The target was the bacterial ribosomal RNA large subunit methyltransferase H: MKICLLCVGRLSIGYLREGAADFEARLQRYLPVRIVELKEEKSGKNDAEYIRRQEGRRILEKIPAGSFVIALDERGRSVSSEKLAALLERHMMESTPELTLIIGGAYGLCDEVKQRADMLMSLSEMTLTHQMARLVLLEQLYRGFTIVRNEPYHNR

The starting design was a 69-residue minibinder with three helices: GVEEAFRRFYRSRETGDEAYVAYNFGLFAALYYANDEDMPGEQRERGYNEALRVAARASREIRRERRRS

The site combined two helical stretches of the target, Tyr15 to Arg26 and Met132 to Arg143, with the loop from Glu125 to Thr129 and the tail from Tyr153 to Arg156. The binder's first helix lay along both helical stretches, its second reached the target's Tyr15, Met132 and loop, and its third met the loop at Met126 and Thr127.

All structures and effects described here came from computation, and none was measured in an experiment. Each design was made from, and compared with, the best one so far, called the template.

## Design 1: Tyr10Met and Glu18Gly

Together, Tyr10Met and Glu18Gly were expected to make little difference. In the first helix, Tyr10 had rested against the target's Gly19, Asp22 and Phe23 and hydrogen-bonded to Asp22. Methionine kept only the contacts with Gly19 and Phe23. Glu18, in the second helix, had merely grazed the target's His154, and glycine made no lasting contact. The hydrogen bond therefore seemed dispensable in this pairing. The template stayed as it was.

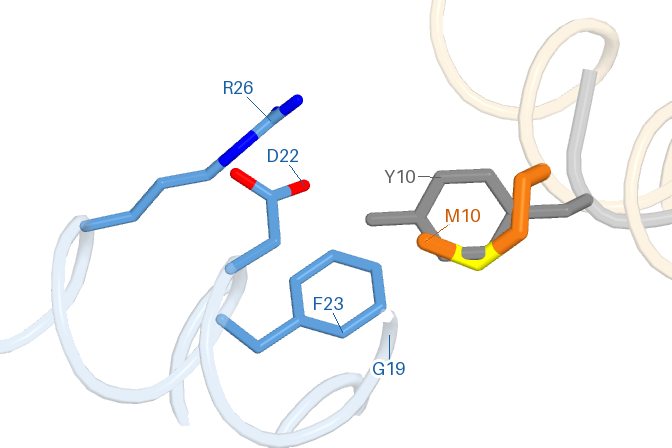
Tyr10Met beside the target's Gly19, Asp22 and Phe23, with the old side chain gray, the new one orange and target residues blue. Only one of the repeated predictions is pictured each time, with dashes for its possible hydrogen bonds; a bond that most other predictions lack is treated as absent in the text.

## Design 2: Glu14Arg and Ala51Pro

The pair Glu14Arg and Ala51Pro was expected to hurt badly, and no reliable complex emerged. Glu14 had formed a salt bridge with the target's Arg26, so arginine would set two positive charges together. Ala51 had touched the target's Met126 from the third helix, which proline could distort. Either change might explain the result, and neither was kept.

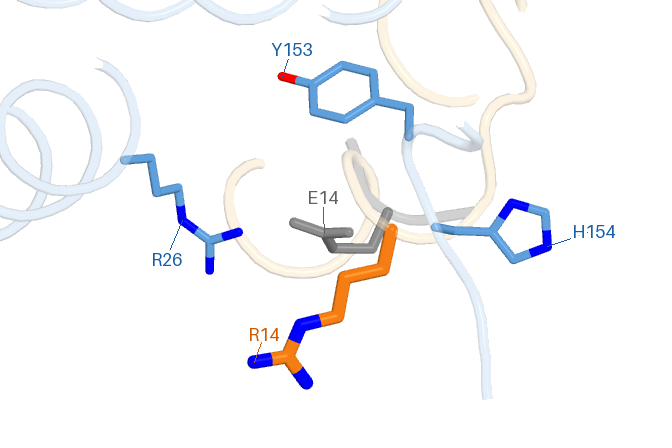
Glu14Arg near the target's Arg26, Tyr153 and His154.

## Design 3: Phe9Tyr and Val21Arg

Phe9Tyr with Val21Arg was expected to help. Phe9 had only brushed the target's Leu135, and tyrosine brushed Val136 as well. Val21, in the second helix, had made no lasting contact, whereas arginine reached the target's Arg143 and lay against it. Arginines can stack despite their like charges, which may have added useful contact, but neither mutation was tested alone. Although the binder's Phe25 lost touch with the target's Met132, this design became the template.

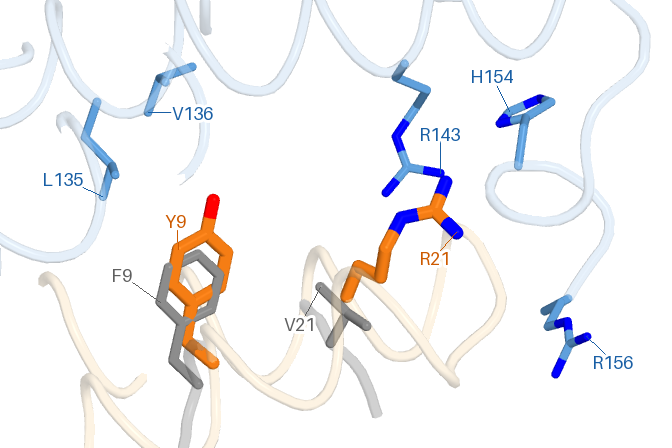
Val21Arg and Phe9Tyr with the target's Leu135, Val136 and Arg143.

## Design 4: Arg13Glu

Arg13Glu was expected to hurt severely. From the first helix, Arg13 had leaned on the target's Glu139 and formed a salt bridge with it, while its backbone hydrogen-bonded to the target's Arg143. The variant could not be placed with confidence, so it was dropped. Glutamate removed a positive charge near Arg143, but probably brought a more costly repulsion from Glu139.

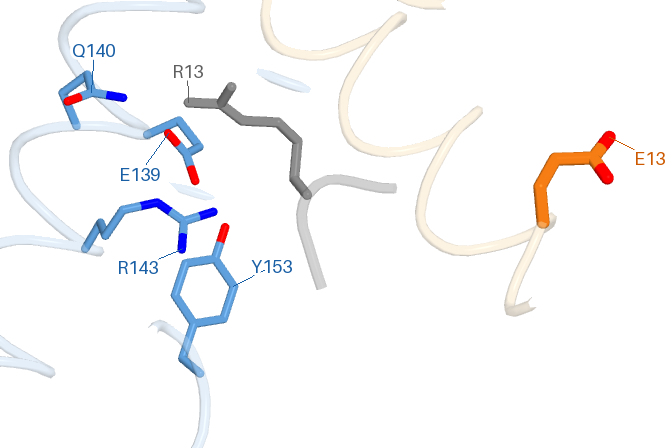
Arg13Glu, laid onto the template's pose, near the target's Glu139 and Arg143.

## Design 5: Phe6Trp and Arg46Phe

Combining Phe6Trp and Arg46Phe was expected to hurt greatly, leaving no trustworthy binding arrangement. Phe6, in the first helix, had nestled among the target's Tyr15, Leu16 and Leu135, where tryptophan may have been too bulky. Arg46, in the third helix, had given the target's Thr127 a hydrogen bond that phenylalanine could not supply. The two effects could not be separated, and both mutations were discarded.

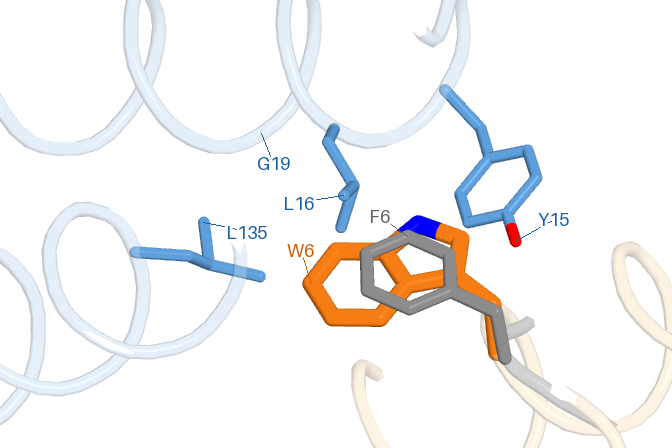
Phe6Trp among the target's Tyr15, Leu16 and Leu135.

## Design 6: Phe25Asn

On its own, Phe25Asn was expected to hurt a great deal. Phe25 projected from the second helix onto the target's Met126, Leu128 and Val136, all hydrophobic. With asparagine there was no convincing complex, and the template was retained. A small polar amide would probably cover this patch poorly and give up water without finding a hydrogen-bond partner.

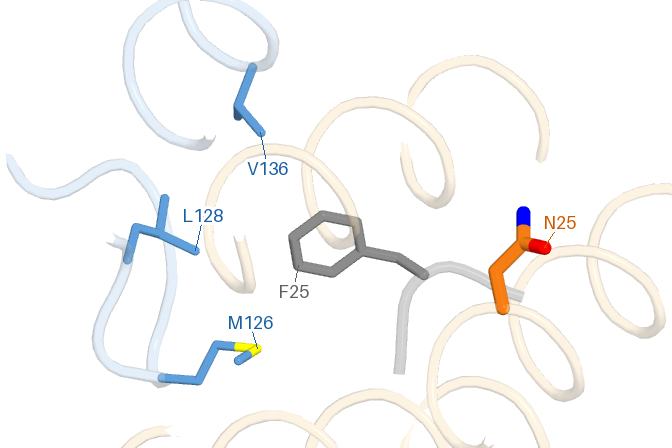
Phe25Asn, laid onto the template's pose, facing the target's Met126, Leu128 and Val136.

## Design 7: Arg21Lys and Ala51Tyr

Arg21Lys and Ala51Tyr together were expected to hurt. Lysine gave up arginine's packing against the target's Arg143, stayed near that positive charge, and gained a salt bridge to the target's Glu139. Tyrosine kept alanine's contact with the target's Met126 and added a hydrogen bond to the backbone of Thr127.

Other contacts formed too, but the binder's Arg13 lost its packing against the target's Glu139 and its backbone bond to Arg143, and the binder's Glu14 parted from the target's Tyr153. These losses may have outweighed the gains. The design was not kept.

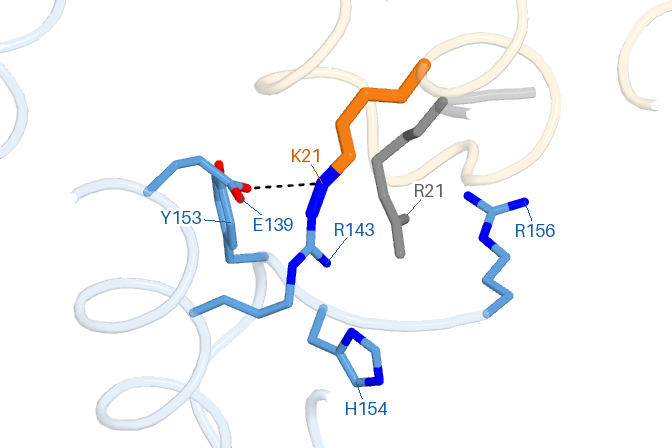
Arg21Lys near the target's Glu139 and Arg143.

## Design 8: Glu14Gln

Glu14Gln was expected to hurt sharply and was rejected. Glu14 had touched the target's Tyr153 and paired with its Arg26, despite lying near the negative Asp22. Glutamine is almost the same size but uncharged, and it gave no dependable complex. This suggested that the negative charge mattered, consistent with the earlier design carrying arginine here.

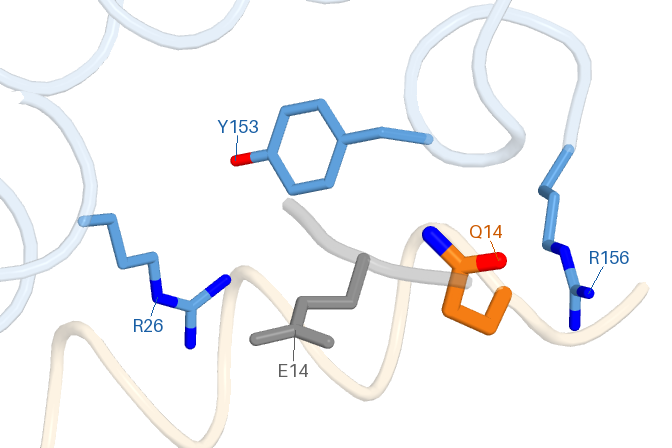
Glu14Gln, laid onto the template's pose, near the target's Arg26 and Tyr153.

## Design 9: Phe28Ile

The mutation Phe28Ile was expected to hurt heavily, with no clear placement on the target. Phe28, in the second helix, had lain against the target's Tyr15. Isoleucine is also hydrophobic, but it is shorter and branches near the backbone, so it probably could not reproduce the contact between the rings. Phenylalanine stayed.

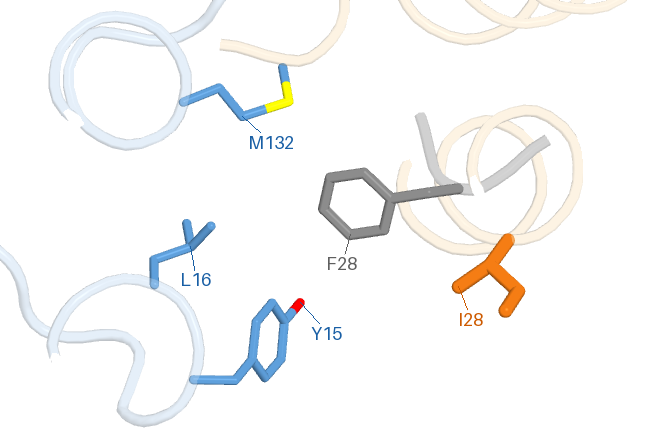
Phe28Ile, laid onto the template's pose, beside the target's Tyr15, Leu16 and Met132.

## Design 10: Arg13Trp and Gly47Gln

Arg13Trp paired with Gly47Gln was expected to help. Tryptophan gave up the salt bridge to the target's Glu139 but still rested against that residue, kept the backbone bond to Arg143, and reached Phe23 and Leu135. Hydrophobic contact and the removal of a positive charge near Arg143 may have repaid the loss.

Glutamine, in the third helix, lightly touched the target's Met126 and Thr127, where glycine had skimmed only Met126. Its share of the gain was unknown. A few contacts lapsed elsewhere, including a hydrogen bond from the binder's Glu50 to the target's Thr127. Both mutations entered the template.

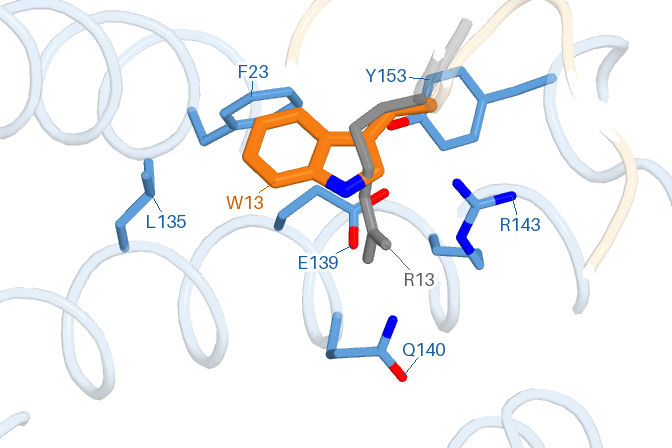
Arg13Trp among the target's Phe23, Leu135, Glu139 and Arg143.

## Design 11: Tyr33Asp and Glu50Asp

Tyr33Asp with Glu50Asp was expected to hurt badly. Tyr33, in the second helix, had touched the target's Met126, Thr129 and Met132 and hydrogen-bonded to the backbone of Thr127 and Thr129. Glu50, in the third helix, had also rested on the target's Met126. No reliable complex formed, perhaps because the shorter aspartates could not reach this loop, though either might have been responsible. Neither was carried forward.

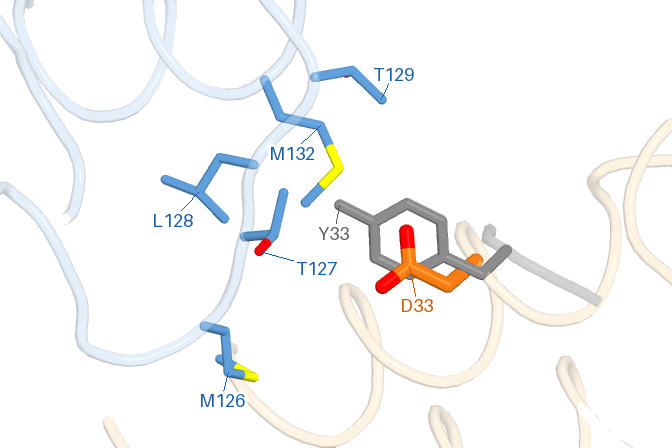
Tyr33Asp against the target's Met126, Thr127, Thr129 and Met132.

## Design 12: Trp13Pro

Trp13Pro was expected to hurt severely, and the binder's position became uncertain. Proline could hardly replace tryptophan's reach to the target's Phe23, Leu135 and Glu139. It also lacks the amide hydrogen used within a helix, so it may have bent the backbone that bonded to the target's Arg143. The template was unchanged.

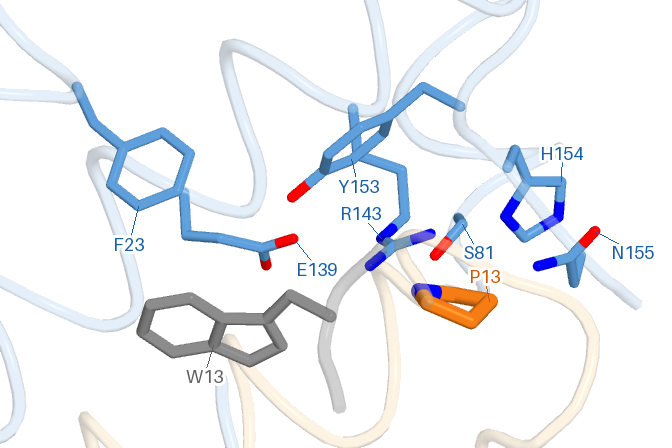
Trp13Pro, laid onto the template's pose, near the target's Phe23, Glu139 and Arg143.

## Design 13: Arg57Asn

Arg57Asn was expected neither to help nor to hurt. Arg57, in the third helix, had formed a salt bridge with the target's Glu125, while asparagine made no lasting contact. Salt bridges at an interface's edge often add little because water competes for both charges, which may have applied here. The template kept arginine.

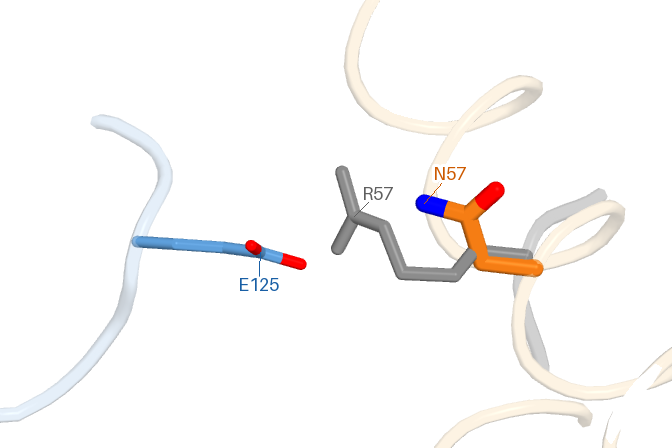
Arg57Asn near the target's Glu125.

## Design 14: Tyr10Asn and Tyr33Leu

Together, Tyr10Asn and Tyr33Leu were expected to hurt greatly, giving no credible complex. Asparagine probably covered the target's Gly19 and Phe23 less well than tyrosine or methionine had. Leucine had no hydroxyl to maintain Tyr33's hydrogen bonds to the target's backbone at Thr127 and Thr129. Either loss could have dominated, and both tyrosines were retained.

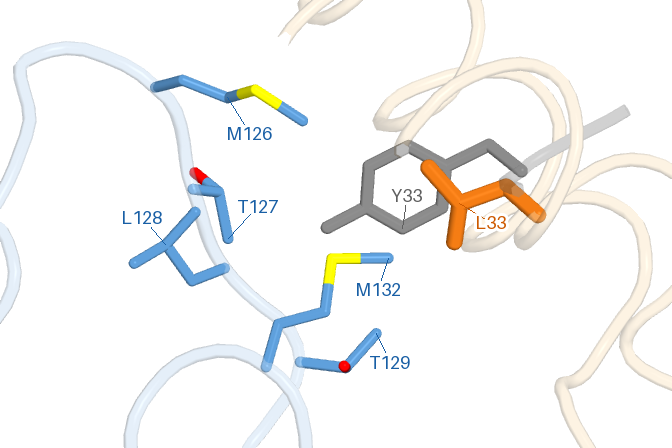
Tyr33Leu beside the target's Met126, Thr127, Thr129 and Met132.

## Design 15: Trp13Gly and Gly16His

The pair Trp13Gly and Gly16His was expected to hurt heavily. Glycine left no side chain to meet the target's Phe23, Leu135 and Glu139. Gly16, in the loop after the first helix, had only grazed the target's Asn155, but may have allowed a turn that histidine could not easily adopt. With no confident placement to tell these explanations apart, the design was set aside.

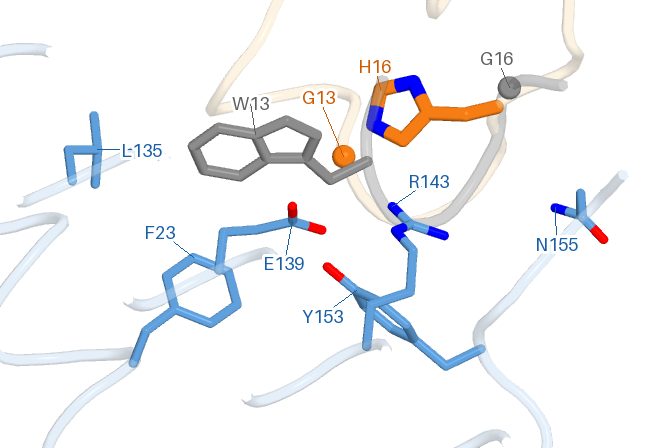
Trp13Gly and Gly16His, laid onto the template's pose, near the target's Phe23, Glu139 and Asn155.

## Design 16: Asp17Ser

Asp17Ser was expected to hurt a great deal and was not kept. Asp17, in the same binder loop, had just brushed the target's Asn155 and Arg156, and serine made no lasting contact. That small change did not explain the result. However, the binder's Glu14 lost its salt bridge to the target's Arg26, and its Glu50 left the target's Met126, hinting that aspartate had helped position the binder indirectly.

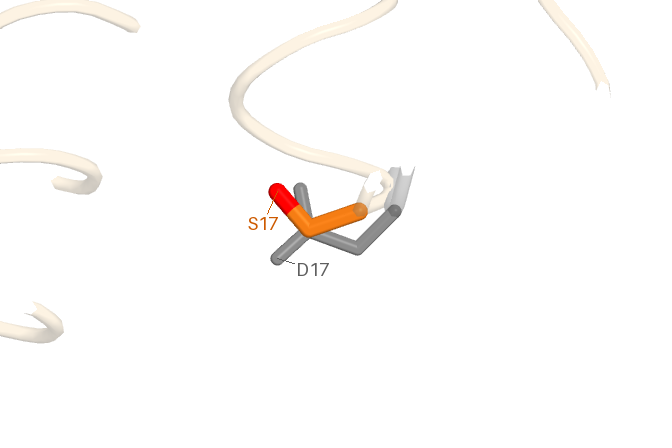
Asp17Ser, with the old binder laid onto the new pose and no target residue close enough to draw.

## Design 17: Phe25Leu

Phe25Leu was expected to help, and it joined the template. Phenylalanine had touched the target's Met126 and Leu128, while leucine touched only Met126. The binder's Glu50 regained its hydrogen bond to the target's Thr127, and its Val54 returned to Met126. Meanwhile, the binder's Tyr32 and Tyr33 lost some contacts, including Tyr32's hydrogen bond to the target's Thr129. Unlike asparagine, leucine kept the position hydrophobic, and its smaller size may have let the third helix settle closer.

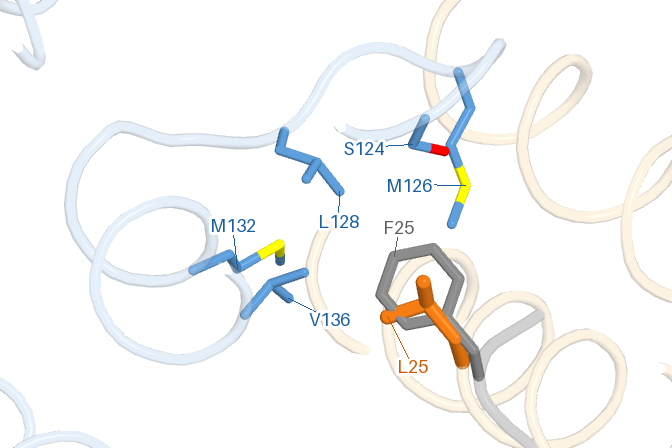
Phe25Leu facing the target's Met126, Leu128 and Val136.

## Design 18: Trp13Leu

Trp13Leu was also expected to help, and was carried forward. Leucine lost tryptophan's contact with the target's Leu135 but kept those with Phe23 and Glu139, along with the backbone bond to Arg143. The binder's Glu18 gained a backbone-to-backbone hydrogen bond with the target's Arg156, and its Leu25 and Ala29 reached the target's Val136 and Met132, respectively, although its Val54 left the target's Glu125. Leucine probably offered enough nonpolar surface while allowing a closer fit nearby.

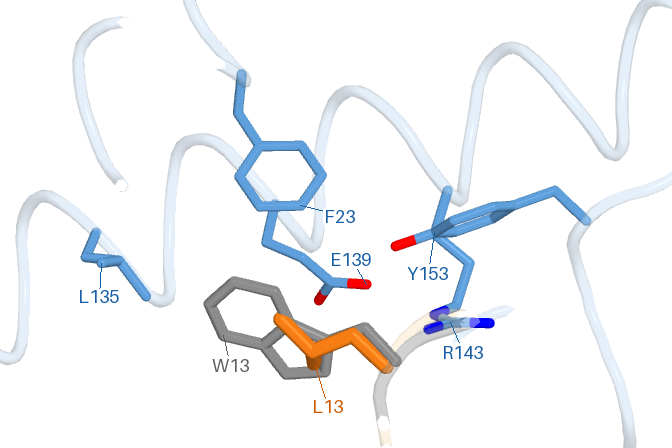
Trp13Leu among the target's Phe23, Leu135, Glu139 and Arg143.

## What the predictions favored

Design 18 was the best overall, with a confidently modelled interface and far better predicted binding than the start. It carried Phe9Tyr, Arg13Leu, Val21Arg, Phe25Leu and Gly47Gln.

Its sequence was: GVEEAFRRYYRSLETGDEAYRAYNLGLFAALYYANDEDMPGEQRERQYNEALRVAARASREIRRERRRS

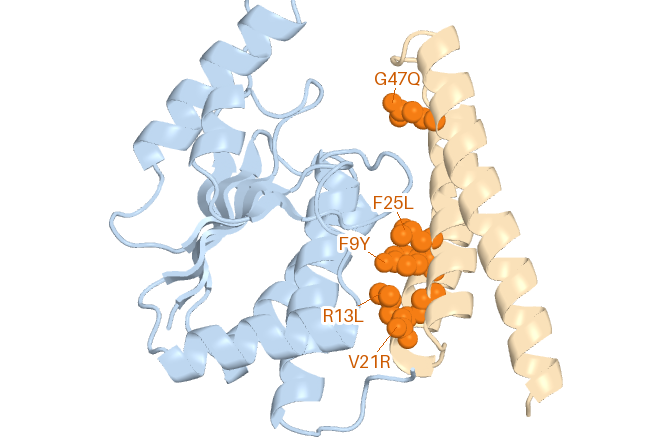
The final complex, with the target pale blue, the binder pale orange and side chains that differ from the start as orange spheres.

The predictions favored medium-sized hydrophobic side chains at two binder positions: leucine at 13, against the target's Phe23 and Glu139, and leucine at 25, against its Met126 and Val136. They also favored phenylalanine at binder position 28, beside the target's Tyr15, and negative charges at 14, opposite the target's Arg26, and at 17 in the binder's loop.

Paired mutations gave less certain support for the binder's Phe6 on the target's Tyr15, Leu16 and Leu135, its Arg21 against Arg143, and its Tyr33 and Glu50 along the loop around Thr127. Binder position 10 appeared to accept tyrosine or methionine over the target's Phe23, and the salt bridge from position 57 seemed optional.

The clearest changes to avoid in the binder were glutamate or proline at 13, a small polar residue at 25, isoleucine at 28, and neutral replacements such as glutamine at 14 or serine at 17.